Designing an antibody against a CdiI immunity protein

The starting design is an antibody Fv, made of heavy and light variable domains, that sits against a CdiI immunity protein domain-containing protein from Hyphomicrobiales.

Target: MSEADDLFELDQLIRAYLHQDMELEAASVPEAIGRYARLNDERTKASLAAAMDLFLHRFHNDLHAEFARRYRYDFMPDELGLDVPGFFQMVRAILADPAAYRRYETGGRAAHG

Starting design: VH: QVQLVQSGAEVKKPGASVKVSCRASGYNIRRLVIHWVRQAPGQGLEWMGWSYERYGETNYTQKFQGRVTLTTDTSINTAYMELSRLRPDDTAVYYCARLRRISLFSYTLDPWGQGTLVTVSS VL: QSVLTQPPSASGSPGQSVTISCTGTSNDDGDYIPDSWYQHHPGKAPKLMIYEVNKRASGVPDRFSGSKSGNTASLTVSGLQAEDEADYYCNSMRNGDHSVFGGGTKLTVL

This is the structural model for those sequences.
Amino acid sequence: MSEADDLFELDQLIRAYLHQDMELEAASVPEAIGRYARLNDERTKASLAAAMDLFLHRFHNDLHAEFARRYRYDFMPDELGLDVPGFFQMVRAILADPAAYRRYETGGRAAHG
Amino acid sequence: QVQLVQSGAEVKKPGASVKVSCRASGYNIRRLVIHWVRQAPGQGLEWMGWSYERYGETNYTQKFQGRVTLTTDTSINTAYMELSRLRPDDTAVYYCARLRRISLFSYTLDPWGQGTLVTVSS
Amino acid sequence: QSVLTQPPSASGSPGQSVTISCTGTSNDDGDYIPDSWYQHHPGKAPKLMIYEVNKRASGVPDRFSGSKSGNTASLTVSGLQAEDEADYYCNSMRNGDHSVFGGGTKLTVL
Repeated sequence: MSEADDLFELDQLIRAYLHQDMELEAASVPEAIGRYARLNDERTKASLAAAMDLFLHRFHNDLHAEFARRYRYDFMPDELGLDVPGFFQMVRAILADPAAYRRYETGGRAAHG
Repeated sequence: QVQLVQSGAEVKKPGASVKVSCRASGYNIRRLVIHWVRQAPGQGLEWMGWSYERYGETNYTQKFQGRVTLTTDTSINTAYMELSRLRPDDTAVYYCARLRRISLFSYTLDPWGQGTLVTVSS
Repeated sequence: QSVLTQPPSASGSPGQSVTISCTGTSNDDGDYIPDSWYQHHPGKAPKLMIYEVNKRASGVPDRFSGSKSGNTASLTVSGLQAEDEADYYCNSMRNGDHSVFGGGTKLTVL
């Protein structure tokens, strides 16, 4: 298994869909997550959900620092005014209803707590 | 897409300082990791360091500690490299470049600014 | 001195193949393993050619190829063309936050 094997699908979301060049493919982070949801099958999305749960469990004492260690040059949830659990909650909501991603497009407004 | 446009050539005397600008377009420079690389005449590329305004972070090679200052003015989307106490061997073309994730496993530098010639002579 | 060592020059005639080597060393910050190559024409910005040892950047012709054996990376330019005359730099980028370039190789097309 690769170095990213049990968190691979989280790496895929952040590094392939939400990186600095995301705007070539999507106008916003919520739209990029919606794009992920449309382009990937249910097994892959379930793997992402499992990776997010594993992250929260494994790093529960240091979520921000561990997320930053892995992804700081790509994307951080504070761009959306969210912490890691709040960001993962938003991801889950968009996975469940990809067409509703616009609810989370605030242009800097806090979309939810 | 990101473009980086640098300030024009400068001529300086030894002991002076120079401040090279690197203006980003297409993205907010706060989100960019900006690397600085120079090339002296007849020499290769020499990595100097980087800045990341989002976290107020900078990193310099030991060679440039104490002489280089990397700053960012987000209101005009511009990064700066200031080199102080210039010596003739600081004569070089100075480049800025953006850190880019090119794959799940790798970063590269892309794009690069066009370069800024700094000439230091008495 | 760079921790990545390249020959200062290389040359070949149009249509031939040329290989440029780059050997990494270790220091207190760890091992420097070359994994990428940049082309630099005078007066222009450097351009990424090869990343992850052997992957071509977008738009790079397939006559450019990369390989590695141990701590030595190689850039091969086959079917050499006049436009390939440039300086070539190997690079090692550690986790996006610590970079080093080789000394560069001037490739001359005869």

Residues are numbered sequentially along each chain, not by an antibody convention. The heavy chain supplies most of the interface. Its arginines pair with the target's Asp21, Asp74, Asp78 and Glu79, while several side chains gather around target Tyr73. All structures and binding effects here are computed predictions, not measurements.

1. What happens with heavy L99V+L104Q, both in CDR-H3? The mutant ranks far lower than the start. Heavy Leu99 originally rests against target Tyr73, and heavy Leu104 against target Phe8, Gln12 and Arg15. The mutant cannot be placed reliably, so its contacts are unknown. Shortening one greasy side chain and making the other polar may cost too much packing.

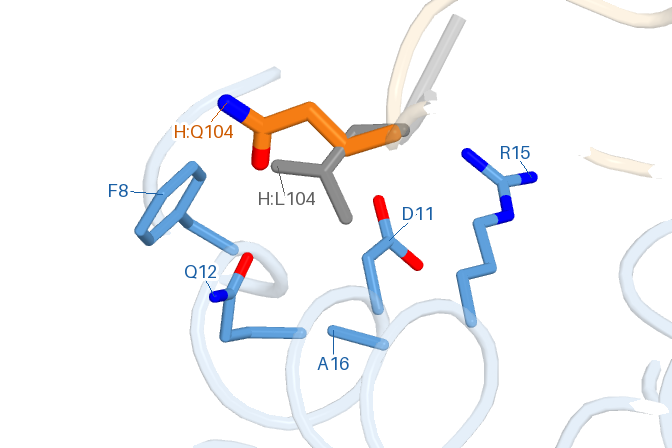
Heavy L104Q near target Phe8, Gln12 and Arg15, with the old side chain gray, the new one orange and target residues blue. The close-ups each come from a single predicted structure, whose polar contacts are dashed; the discussion ignores those that don't recur across predictions.

2. Can CDR-H2 exchange one positive residue for another, with heavy R54K? Predicted binding is about unchanged, and the start remains the best design so far. Arginine forms salt bridges with target Asp78 and Glu79, whereas lysine keeps only the Glu79 bridge. Heavy Phe105 also picks up target Glu3. The Asp78 bridge appears dispensable.

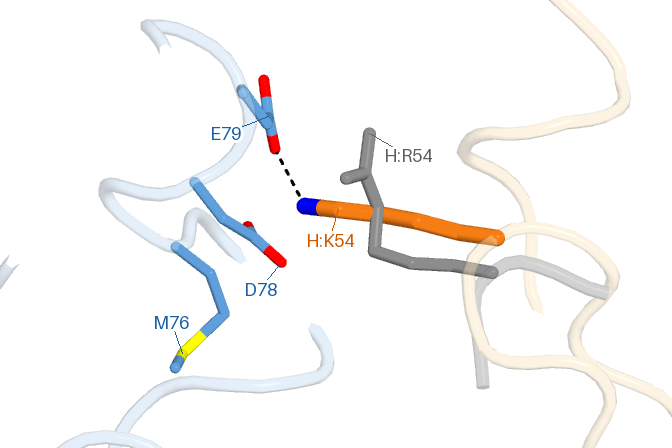
Heavy R54K beside target Asp78 and Glu79.

3. How does heavy R98I + light D97H fare? It is a poorer predicted binder and is set aside. In CDR-H3, isoleucine loses the arginine's salt bridge to target Asp21, although heavy Tyr27 now hydrogen-bonds there. In CDR-L3, histidine touches target Tyr73 as aspartate did. The lost charge pair is a plausible cause, but neither mutation is tested alone.

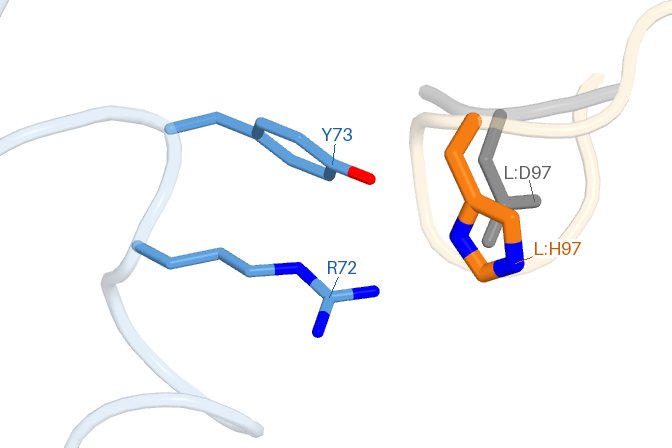
Light D97H near target Arg72 and Tyr73.

4. What about heavy R31K + light D97E, which preserves both charges? The predicted effect is positive, making this the best design so far. In CDR-H1, lysine retains the backbone hydrogen bond to target Gln20 and the salt bridge to Glu79, and now nestles against that glutamate. Light Glu97 adds a hydrogen bond to target Tyr73, probably through its longer reach. Either mutation could be responsible.

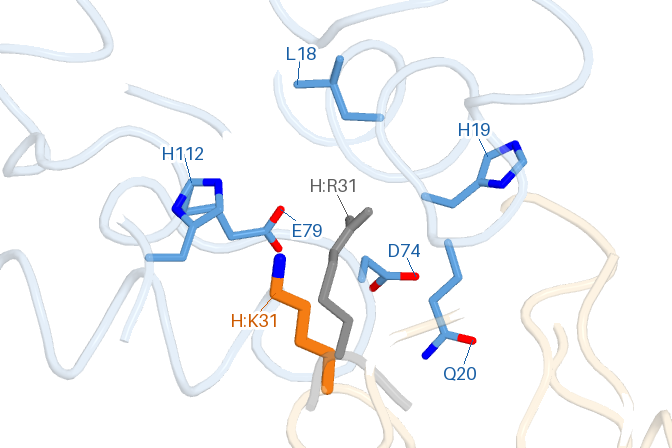
Heavy R31K near target Gln20 and Glu79.

5. Does removing a hydroxyl in CDR-H2 matter, with heavy Y55F? This mutation is predicted to strengthen binding and is carried forward. In the best design so far, tyrosine leans on target Arg72; phenylalanine reaches Ala68 and Met76 as well. Without a polar tip, the ring seems to settle more easily against these nonpolar side chains.

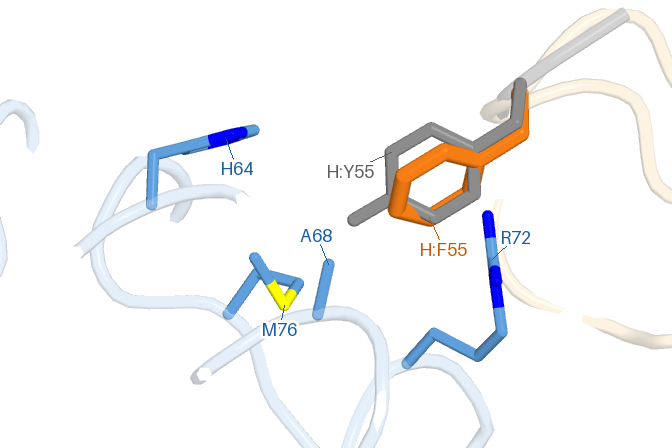
Heavy Y55F among target Ala68, Arg72 and Met76.

6. What follows from heavy L32F+R101H? The mutant ranks far lower and is dropped. In CDR-H1, phenylalanine presses against target Gln20, which leucine only grazes. In CDR-H3, mostly neutral histidine replaces the arginine's salt bridge to target Asp74 with a hydrogen bond, and heavy Leu104 loses target Phe8. New backbone hydrogen bonds to Gln20 apparently do not compensate, though the added bulk could share the blame with the lost charge.

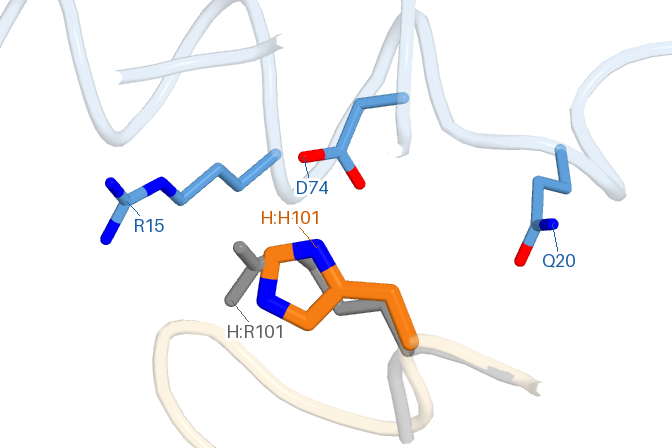
Heavy R101H near target Arg15, Gln20 and Asp74.

7. Where does heavy R54Y+L104V lead? It gives a better predicted binder, which becomes the best design so far. Heavy Tyr54 trades the salt bridge to target Glu79 for packing against Met76. The smaller heavy Val104 lies against target Gln12 and Arg15, giving up Phe8 and a backbone hydrogen bond to Arg15. Elsewhere, heavy Asn28 meets target Gly113, and the heavy Leu99 backbone bonds to Gln20. Covering the greasy methionine may help, but the mutations cannot be credited separately.

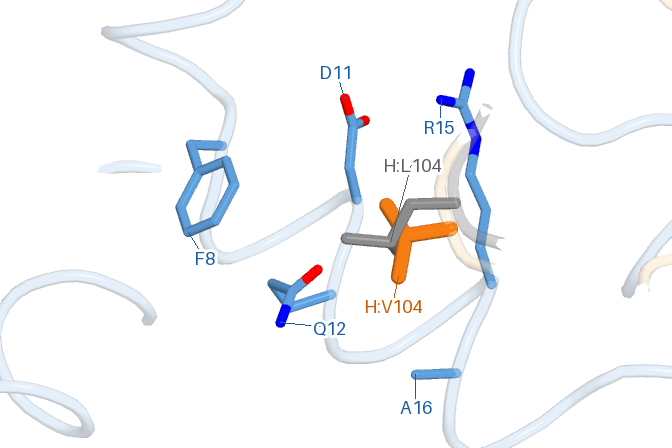
Heavy L104V near target Phe8, Gln12 and Arg15.

8. What does heavy Y52F do in CDR-H2? The ranking hardly moves, so tyrosine stays. Phenylalanine gives up the hydrogen bond to the backbone of target Arg72 but still lies against Arg72 and Tyr73. The ring seems to matter more than its hydroxyl.

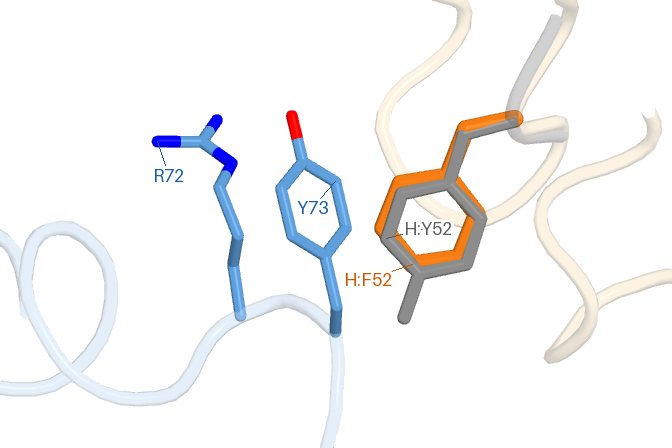
Heavy Y52F beside target Arg72 and Tyr73.

9. And if heavy F55Y restores the original tyrosine? The predicted effect is negative, and phenylalanine is retained. Tyrosine keeps target Arg72 but lets go of Ala68 and Met76. This mirrors the earlier swap and supports the inference that the patch prefers a nonpolar ring.

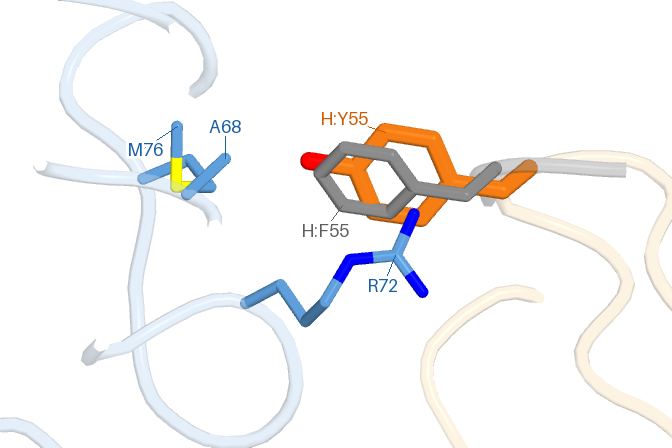
Heavy F55Y near target Ala68, Arg72 and Met76.

10. How does CDR-H3 respond to heavy R101S+Y107F? The pair is predicted to weaken binding greatly and is not kept. Serine offers target Asp74 a hydrogen bond in place of a salt bridge, and lacks the arginine's contacts with Arg15 and His19. Phenylalanine stays against target Tyr73 but loses the tyrosine's hydrogen bond to Asp74. That aspartate may be left poorly partnered.

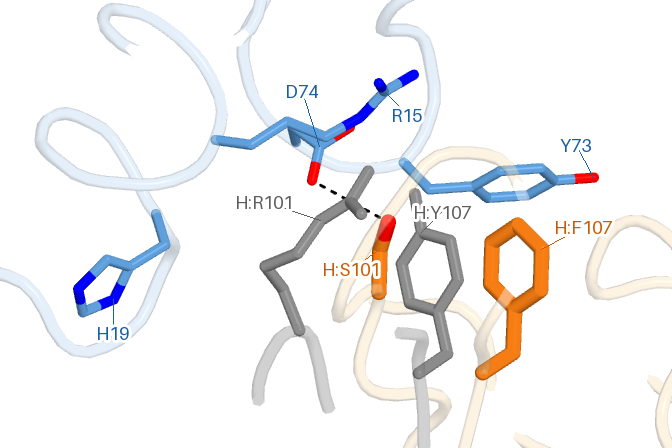
Heavy R101S+Y107F near target Arg15, His19, Tyr73 and Asp74.

11. What comes of heavy Y52T+Y107I? This is a much poorer predicted binder, so both tyrosines stay. Their rings touch target Tyr73, with hydrogen bonds to the Arg72 backbone and Asp74 respectively. Neither replacement holds a lasting contact, and the antibody shifts position. These smaller, branched side chains probably leave Tyr73 too little support.

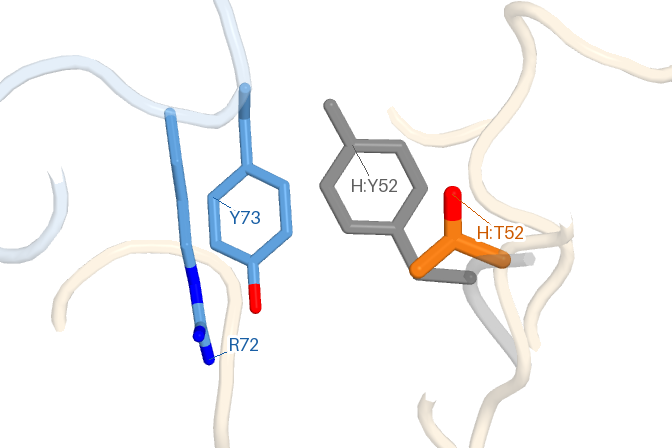
Heavy Y52T near target Arg72 and Tyr73.

12. What is the effect of heavy Y27F+Y52L? The mutant ranks far lower and is discarded. In CDR-H1, phenylalanine touches target Gln20 just as tyrosine does. Heavy Leu52 keeps target Tyr73 but loses both the packing and the hydrogen bond at Arg72, while heavy Arg98 releases Gln20. Since phenylalanine is tolerated at heavy 52, the missing ring is a likely, though unisolated, cause.

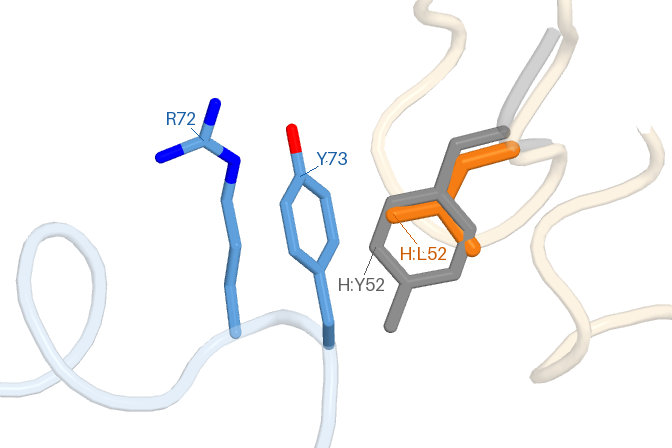
Heavy Y52L beside target Arg72 and Tyr73.

13. How about heavy Y107L + light D29G? Predicted binding stays about level, and the best design so far stands. Leucine maintains contact with target Tyr73 without the hydrogen bond to Asp74. Light position 29, in CDR-L1, has no stable contact before or after. That hydrogen bond thus looks expendable, pointing to the loss of heavy Arg101 as the likelier problem in R101S+Y107F.

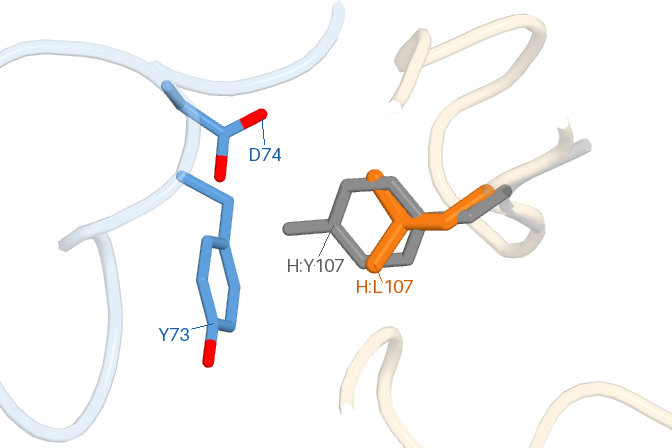
Heavy Y107L near target Tyr73 and Asp74.

14. What does heavy V33F bring to CDR-H1? The predicted effect is strongly negative, and valine remains. Valine touches target Tyr73; phenylalanine also reaches Arg72, but the antibody shifts and heavy Tyr52 loses its hold on Arg72. The larger ring probably crowds a site that is already filled.

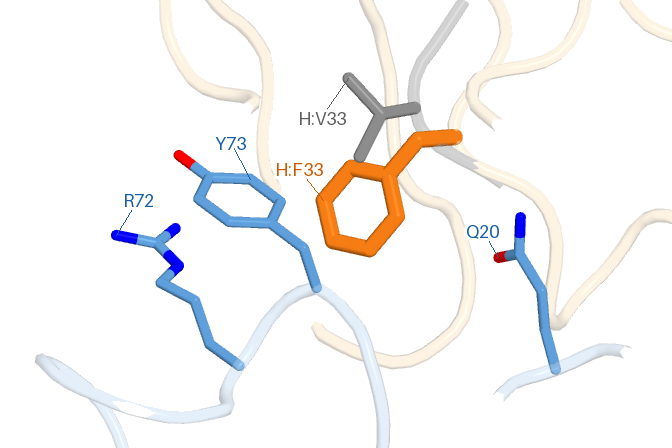
Heavy V33F near target Gln20, Arg72 and Tyr73.

The best design overall carries heavy R31K+R54Y+Y55F+L104V and light D97E. It ranks far higher than the start, and its interface is predicted with confidence.

Final design: VH: QVQLVQSGAEVKKPGASVKVSCRASGYNIRKLVIHWVRQAPGQGLEWMGWSYEYFGETNYTQKFQGRVTLTTDTSINTAYMELSRLRPDDTAVYYCARLRRISVFSYTLDPWGQGTLVTVSS VL: QSVLTQPPSASGSPGQSVTISCTGTSNDDGDYIPDSWYQHHPGKAPKLMIYEVNKRASGVPDRFSGSKSGNTASLTVSGLQAEDEADYYCNSMRNGEHSVFGGGTKLTVL

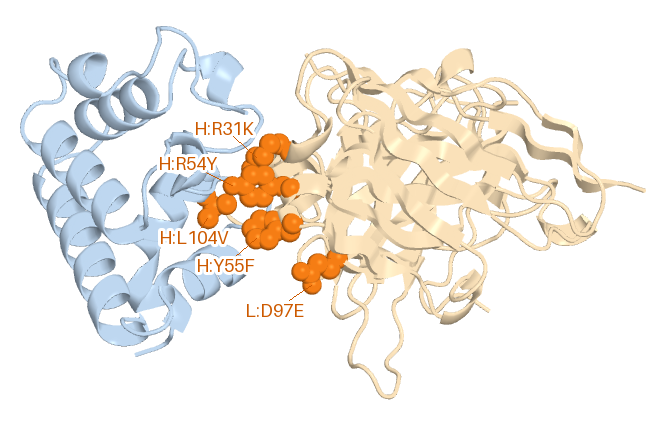
The final complex, with the target pale blue, the antibody pale orange and side chains that differ from the start as orange spheres.

The predictions favor close packing around target Arg72 and Tyr73: a small side chain at heavy 33, an aromatic ring at heavy 52, and tyrosine or leucine at heavy 107. Beside target Ala68 and Met76, they favor phenylalanine over tyrosine at heavy 55. Heavy Tyr54, heavy Val104 and light Glu97 also suit the site, although each enters alongside another mutation.

The favored design matches target Asp21 with heavy Arg98 and Arg100, Asp74 with heavy Arg101, and Glu79 with heavy Lys31, while heavy Glu57 pairs with target Arg72. The predictions argue against bulk at heavy 33 and a hydroxyl on the ring at heavy 55. With less certainty, because the evidence comes from double mutants, they also discourage losing the ring at heavy 52 or the positive charge at heavy 98 or 101.